Q: How does a small helical binder grip a surface where greasy, flexible methionines lie beside polar glutamines and a stretch of loop backbone?

A: It has to cover the nonpolar groups without stranding the polar ones away from water or a hydrogen-bond partner. That is the problem at this site on an SCP2 domain-containing protein from Acidimicrobiia. All structures and binding changes here are computed, not measured in a laboratory.

Q: The target sequence is: MAKFLSDEWMTEARAIQEEYRGKGTPPMAEARINLEITEVPTDVGDGPIAAKIDTTDGTSELDLGTFESPDASVSLEYETAKAFLVEGNPQAVMQAVMSGKVKITGDMTKILALGAGAPDATAIEVGERLRAITD

The starting minibinder, 83 residues long, is: PSFDELAREAKRKLDEAKEILKKEPFNEDAFKRVGFQIVDLLEQMTEEIAKAPEKDKARFTGILLAAVSRFFEDVVRYLEKLQ

Computed backbone of the complex, before any changes:
Amino acid sequence: MAKFLSDEWMTEARAIQEEYRGKGTPPMAEARINLEITEVPTDVGDGPIAAKIDTTDGTSELDLGTFESPDASVSLEYETAKAFLVEGNPQAVMQAVMSGKVKITGDMTKILALGAGAPDATAIEVGERLRAITD
Amino acid sequence: PSFDELAREAKRKLDEAKEILKKEPFNEDAFKRVGFQIVDLLEQMTEEIAKAPEKDKARFTGILLAAVSRFFEDVVRYLEKLQ
């Protein structure tokens, strides 16, 4: 088990994402989104983590790094990102937004499109696999 | 309350949030109050799914996720108004 977004976690998460590549329903929209993840625990990193989500290749992929020309950018706290991406707790994300803790810039319609619709069985299974590797 | 009662109340609150987003001038405080009510209803729906008979879980989950998707849309529109 590894801490969310640690180097070890990312190695395992990439392997899970590759195992499911091309399975399930393609994302409803194509987007490149930058994430600035703040309040990162010191045992995970030395400060904010740059992460990104790419849905332009028929799958939804999370990785470290930054797109040069993203459709939108999101700044959110580590625990909020973990709740959304791993724990499957979108209510926590929406509460963080309502509390003024999430900042979004750029093309809001791309953000909206990424959240539209219910996840399919493959997306649910990937989420379960990610939870299983996460402290 | 039962899952179906919670789902009906969540729909009413989602409709209310949509109407607040349409009205001029935009009442941010009203939206936030309704938004937190929706979050609370979604959490209660989640708890009821955990207790529900296995035969009902898939249907309830679908309804919950549809409500979450609607609320996500409202929250994005809220953020657009704040830009």

Each design is compared with the best so far, its parent. What does V39Q do in binder helix 2?

A: V39 only grazes target Q91. The substitution is predicted to impair binding, and the parent stays. The calculation cannot place this binder reliably, so there are no new contacts to explain the result.

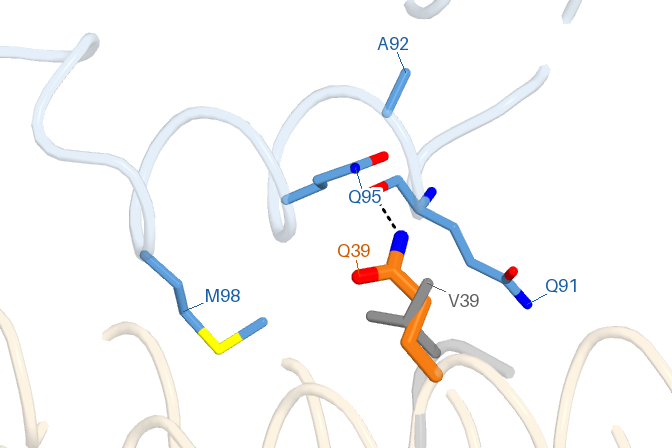
V39Q, with the old side chain gray, the new one orange, and target Q91, A92, Q95 and M98 blue. Each close-up shows one of several predicted models, with close polar atoms joined by dashes; some don't hold up in repeat predictions, and the text doesn't count them.

Q: What about L64Y, in helix 3?

A: L64 also sits just within reach of target Q91. The modelled interaction gets much stronger, and L64Y becomes the parent. Y64 hydrogen-bonds to Q91, probably because its long ring delivers a hydroxyl to an amide that leucine cannot satisfy. Binder E43 and S69 gain hydrogen bonds to target Q91 and the A116 backbone, respectively, while some packing shifts elsewhere.

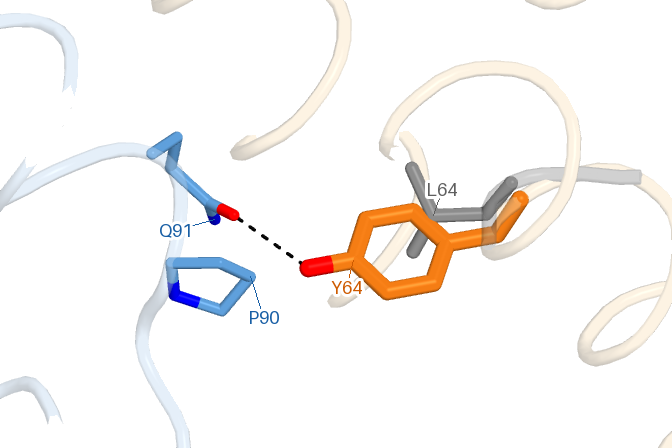
L64Y beside target P90 and Q91.

Q: And S69W, farther along that helix?

A: S69 hydrogen-bonds to the backbone of target A116. Predicted binding is about the same, so serine stays. Tryptophan lies against target M28 and A116, and that packing may simply offset the lost bond.

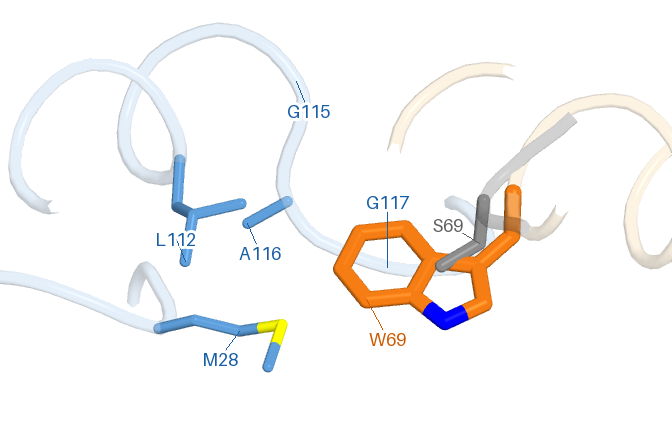
S69W with target M28, L112 and G115 to G117.

Q: How does L42K fare in helix 2?

A: L42 rests against target Q91. This design is a far poorer predicted binder and is set aside. No dependable bound arrangement emerges, so any reason is conjecture, but partly burying a charge in place of leucine could be costly.

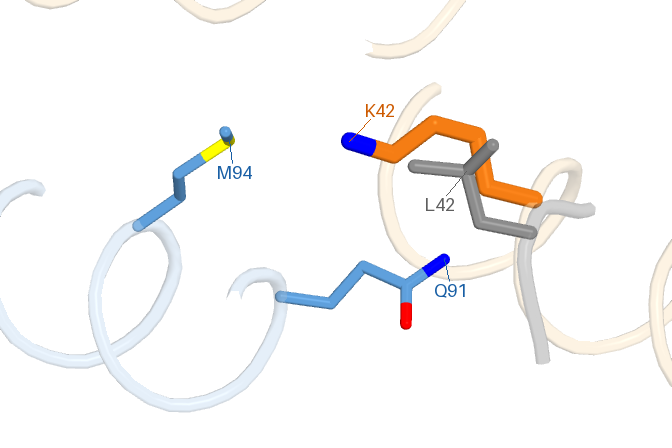
L42K near target Q91 and M94.

Q: What happens with F71Y in helix 3?

A: F71 lies against target M94 and M98. The substitution is strongly disfavored by the calculation. Y71 hydrogen-bonds to the backbone of target P90 and M94 and touches both, but leaves M98. Binder L42 and V68 lose packing, and E43 loses its bond to target Q91. Accommodating the hydroxyl seems to disturb more than its bonds repay.

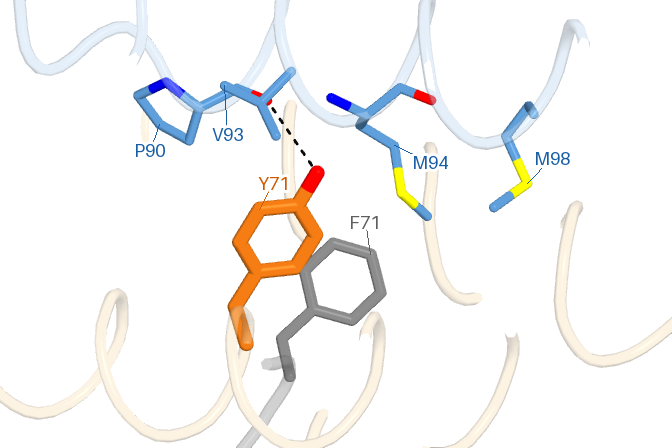
F71Y among target P90, V93, M94 and M98.

Q: What does Y64F do to the L64Y parent?

A: Y64 hydrogen-bonds to target Q91. The design is expected to be a much weaker binder, so tyrosine stays. F64 hardly reaches Q91, and binder S69 loses its backbone bond to the target. Since only the hydroxyl is removed, that group probably accounts for much of tyrosine's advantage here.

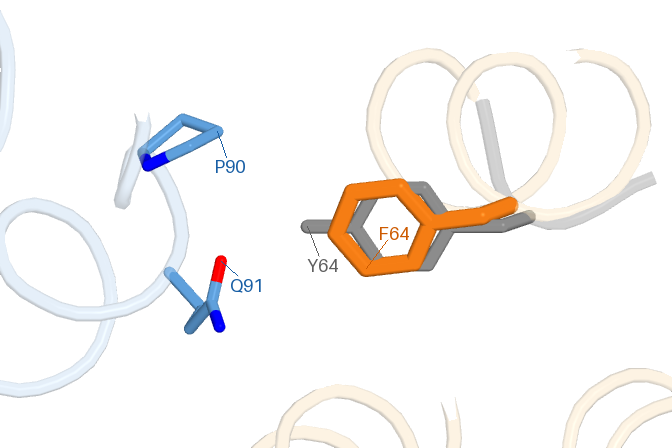
Y64F beside target P90 and Q91.

Q: And its neighbor, with L65Y?

A: L65 touches P119 in a target loop. The substitution is predicted to improve binding greatly, making L64Y/L65Y the parent. Y65 spans target A118 and P119, although the S69 hydrogen bond drops out. The tyrosine shows no hydrogen bond to the target, so the likely benefit is a broad ring lying against alanine and proline.

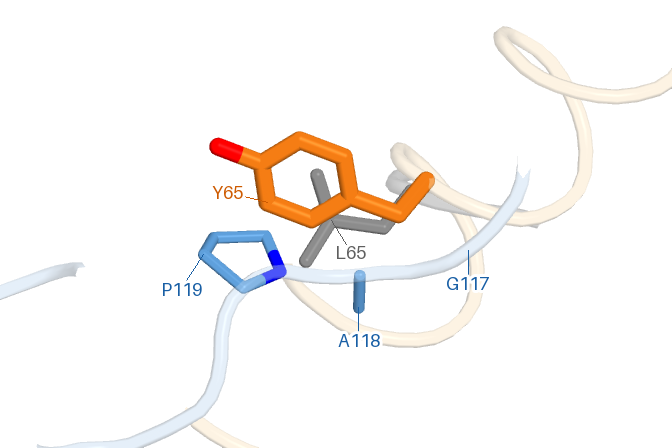
L65Y with target G117, A118 and P119.

Q: How does Y64F behave in this new parent?

A: Here Y64 both contacts target Q91 and hydrogen-bonds to it. The modelled interaction gets weaker, and Y64 is retained. Phenylalanine again only brushes Q91, and binder E73 leaves target L112. Contacts gained by binder Y78 and E80 apparently do not make up for the hydroxyl.

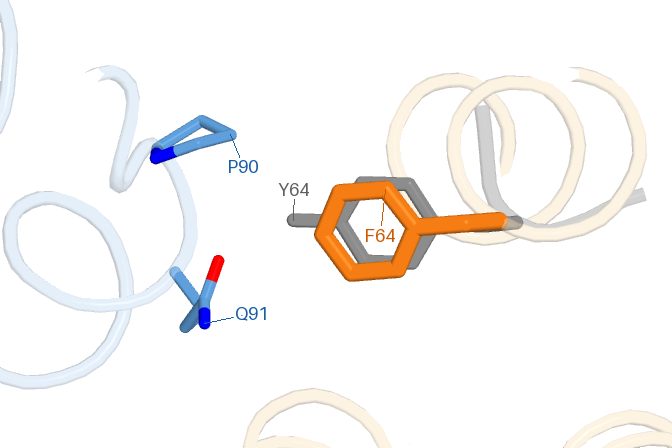
Y64F in the L64Y/L65Y parent, with target P90 and Q91.

Q: What comes of K32M in helix 2?

A: K32 lies along target M98. The calculation heavily disfavors this design, so lysine stays. Methionine still touches M98, but binder F31 loses that residue, and binder V39 and L42 shift toward target P90. Helix 2 may be seated differently, though the contacts do not show why lysine is preferred.

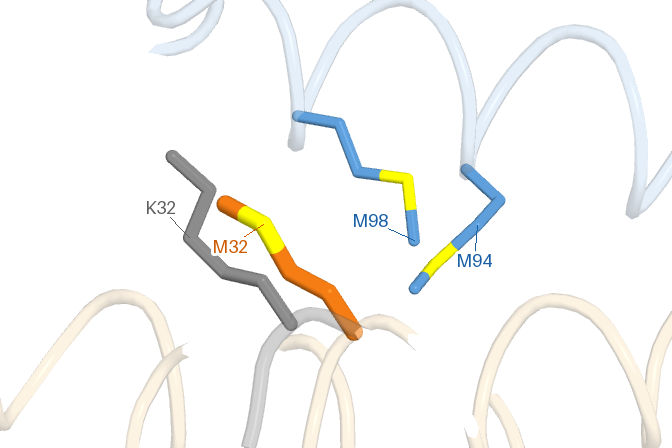
K32M near target M94 and M98.

Q: And F31I, next to it?

A: F31 also leans on target M98. The design is a poorer predicted binder and is not kept. Isoleucine scarcely reaches M98, binder V39 and L42 move their packing from target Q91 to M94, and binder V68 leaves target P90. The shorter, branched side chain may let the helices settle less well on the target.

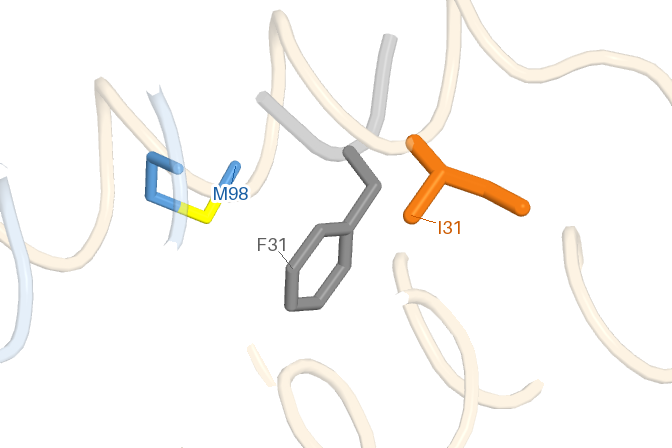
F31I beside target M98.

Q: What about Y78V, late in helix 3?

A: Y78 contacts target M98 in this parent. The substitution is predicted to impair binding severely, and tyrosine remains. Valine makes no consistent contact with the target, and binder F31 also loses M98. Valine is probably too short to help cover that methionine.

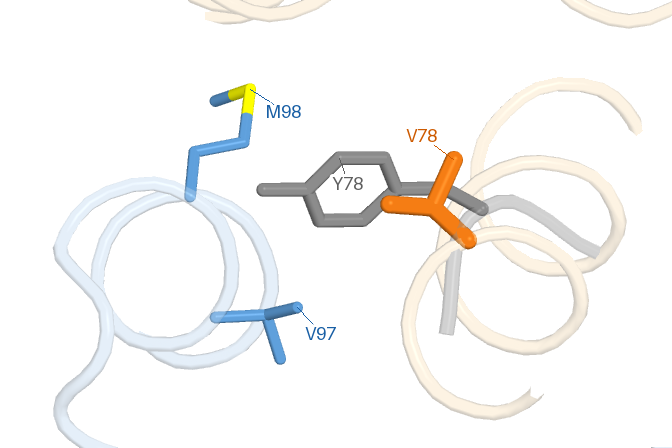
Y78V with target V97 and M98.

Q: What does F71R do?

A: F71 still covers target M94 and M98. With arginine, the design is expected to be a far weaker binder and is dropped. R71 keeps only M94, binder F36 loses target M98, and Y64 loses its bond to target Q91. Together with F71Y, this suggests that the position needs a nonpolar side chain and takes poorly to a hydroxyl or a charge.

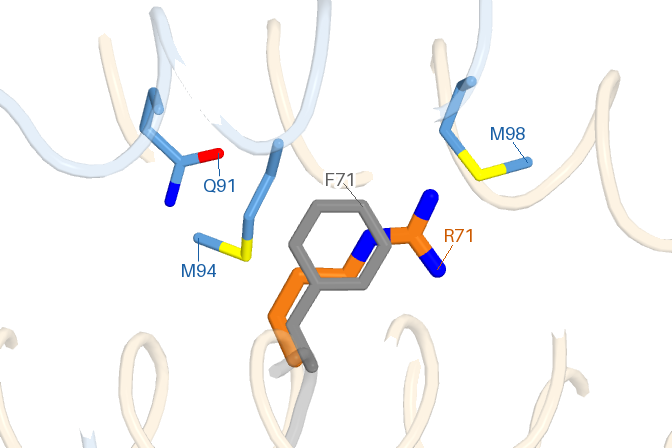
F71R among target Q91, M94 and M98.

Q: How about V75L, a turn along helix 3?

A: V75 meets target M94 and V97. The substitution is favored by the calculation, and L64Y/L65Y/V75L becomes the parent. Leucine keeps both contacts and adds M98, so its extra reach plausibly fills the hydrophobic patch better. Binder K32 gains a hydrogen bond to the M98 backbone, and binder V39 and L42 pick up M94. In exchange, binder F31 leaves M98, and F72 leaves target I111 and L112.

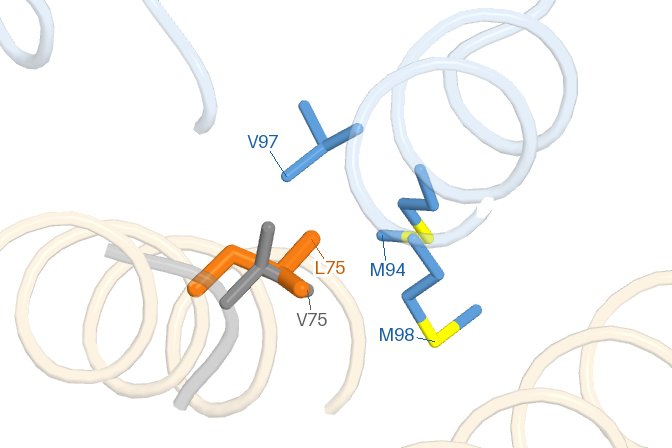
V75L with target M94, V97 and M98.

Q: What happens with E80D, near the end of that helix?

A: E80 rests on target M108. Predicted binding hardly changes, and the parent stands. The shorter aspartate only skims M108, and the K32 hydrogen bond disappears, suggesting that neither contact contributes much.

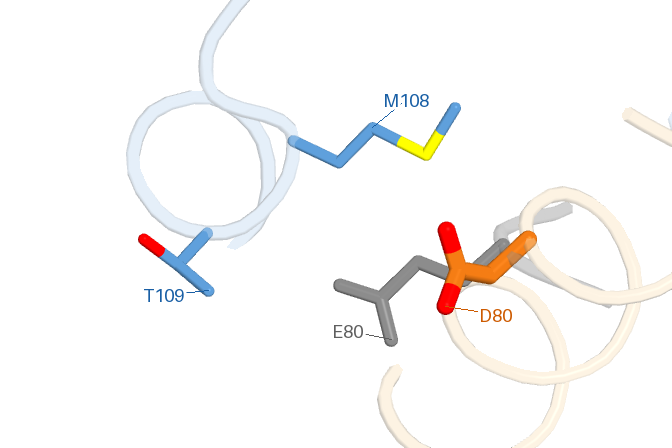
E80D beside target M108 and T109.

Q: And G35M in helix 2?

A: G35 makes only glancing contact with target M98. The modelled interaction gets much weaker, so glycine stays. Methionine does pack against M98, but binder L75 loses target M94, F72 loses target V93, and K32 loses its hydrogen bond. Glycine probably leaves room for a close approach that a bulky side chain obstructs.

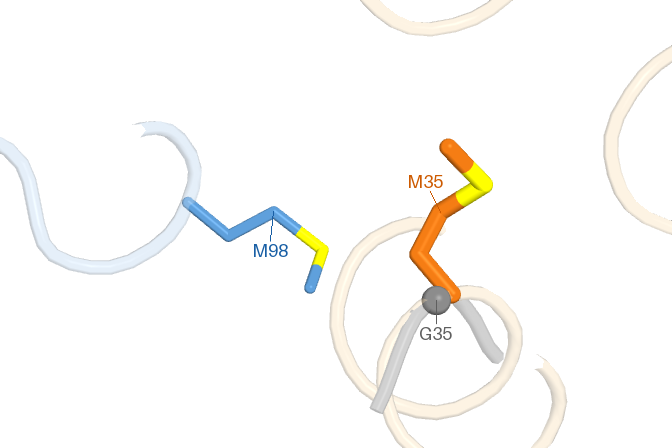
G35M beside target M98.

Q: What does E43Y do in the same helix?

A: E43 sits against target Q91. The calculation has no real preference, and glutamate is kept. Tyrosine touches the same residue without hydrogen-bonding to it, and the K32 bond is lost. Unlike position 64, this one seems to offer the hydroxyl no useful geometry.

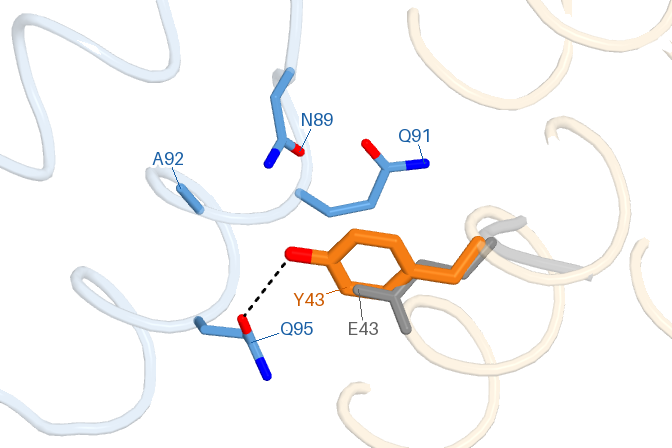
E43Y with target N89, Q91, A92 and Q95.

Q: How does S69V fare?

A: In this parent, S69 again hydrogen-bonds to the backbone of target A116. The design is a comparable predicted binder, and serine remains. Valine packs against A116 instead, while the K32 bond drops out. As with tryptophan, nonpolar contact appears able to stand in for serine's bond.

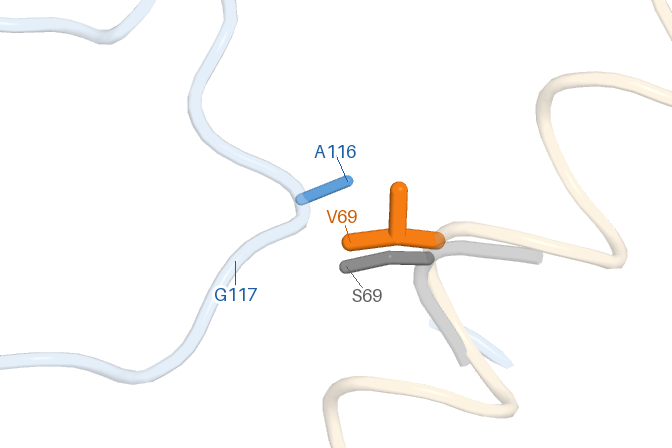
S69V near target A116 and G117.

Q: And F36W in helix 2?

A: F36 lies across target Q95 and M98. The modelled interaction is essentially unchanged, so phenylalanine stays. Tryptophan reaches the same residues, while binder K32 and L75 lose their hold on M98. The larger ring may merely take over surface that its neighbors were covering.

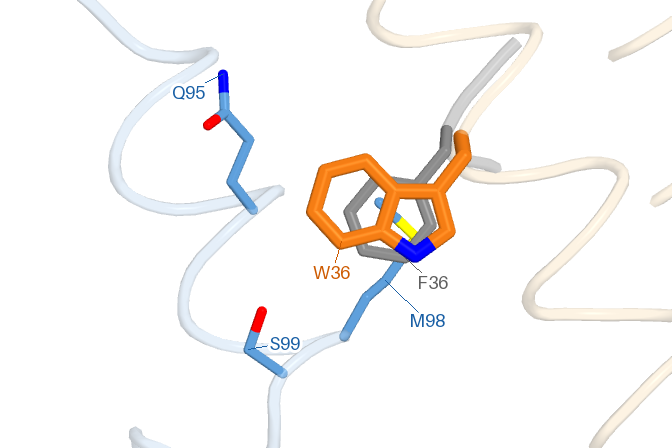
F36W with target Q95, M98 and S99.

Q: Which design comes out best overall?

A: L64Y/L65Y/V75L, a far better predicted binder than the start, with a confidently modelled interface. Its sequence is: PSFDELAREAKRKLDEAKEILKKEPFNEDAFKRVGFQIVDLLEQMTEEIAKAPEKDKARFTGIYYAAVSRFFEDLVRYLEKLQ

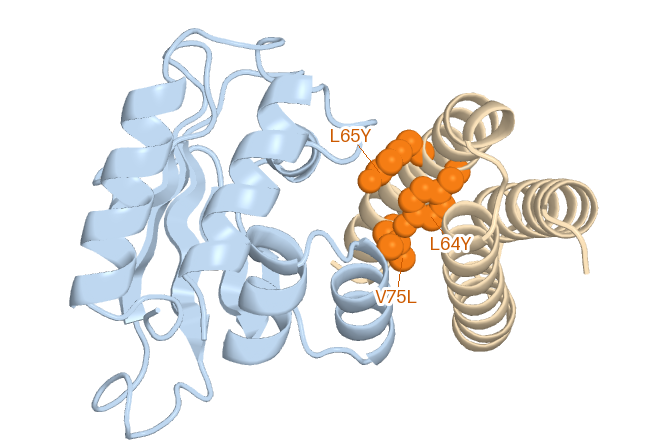
The whole complex, with the target pale blue, the binder pale orange, and the L64Y/L65Y/V75L side chains as orange spheres.

Q: So what does this target want from a binder?

A: The predictions favor close nonpolar cover over target M94, V97 and M98. On the binder, that means phenylalanine at 71, leucine rather than valine at 75, and aromatic rings at 36 and 78. Binder F72, V76 and L79 extend the cover toward target V93, L112 and I104, although no substitution tests them.

Beside that patch, the predictions favor tyrosines with different jobs: binder Y64 offers a hydroxyl to target Q91, while Y65 lays its ring along the target loop from G117 to P119. They also favor keeping binder F31, K32, V39 and L42, each judged against a single alternative. Positions 43, 69 and 80 tolerate the substitutions tried, with no predicted gain.

The changes to avoid, by these calculations, are a hydroxyl or charge at 71, lysine at 42, glutamine at 39, methionine at 32, bulk at 35, smaller branched residues at 31 and 78, and loss of the hydroxyl at 64. As F71Y and G35M suggest, a new hydrogen bond or contact can cost more in the surrounding packing than it adds.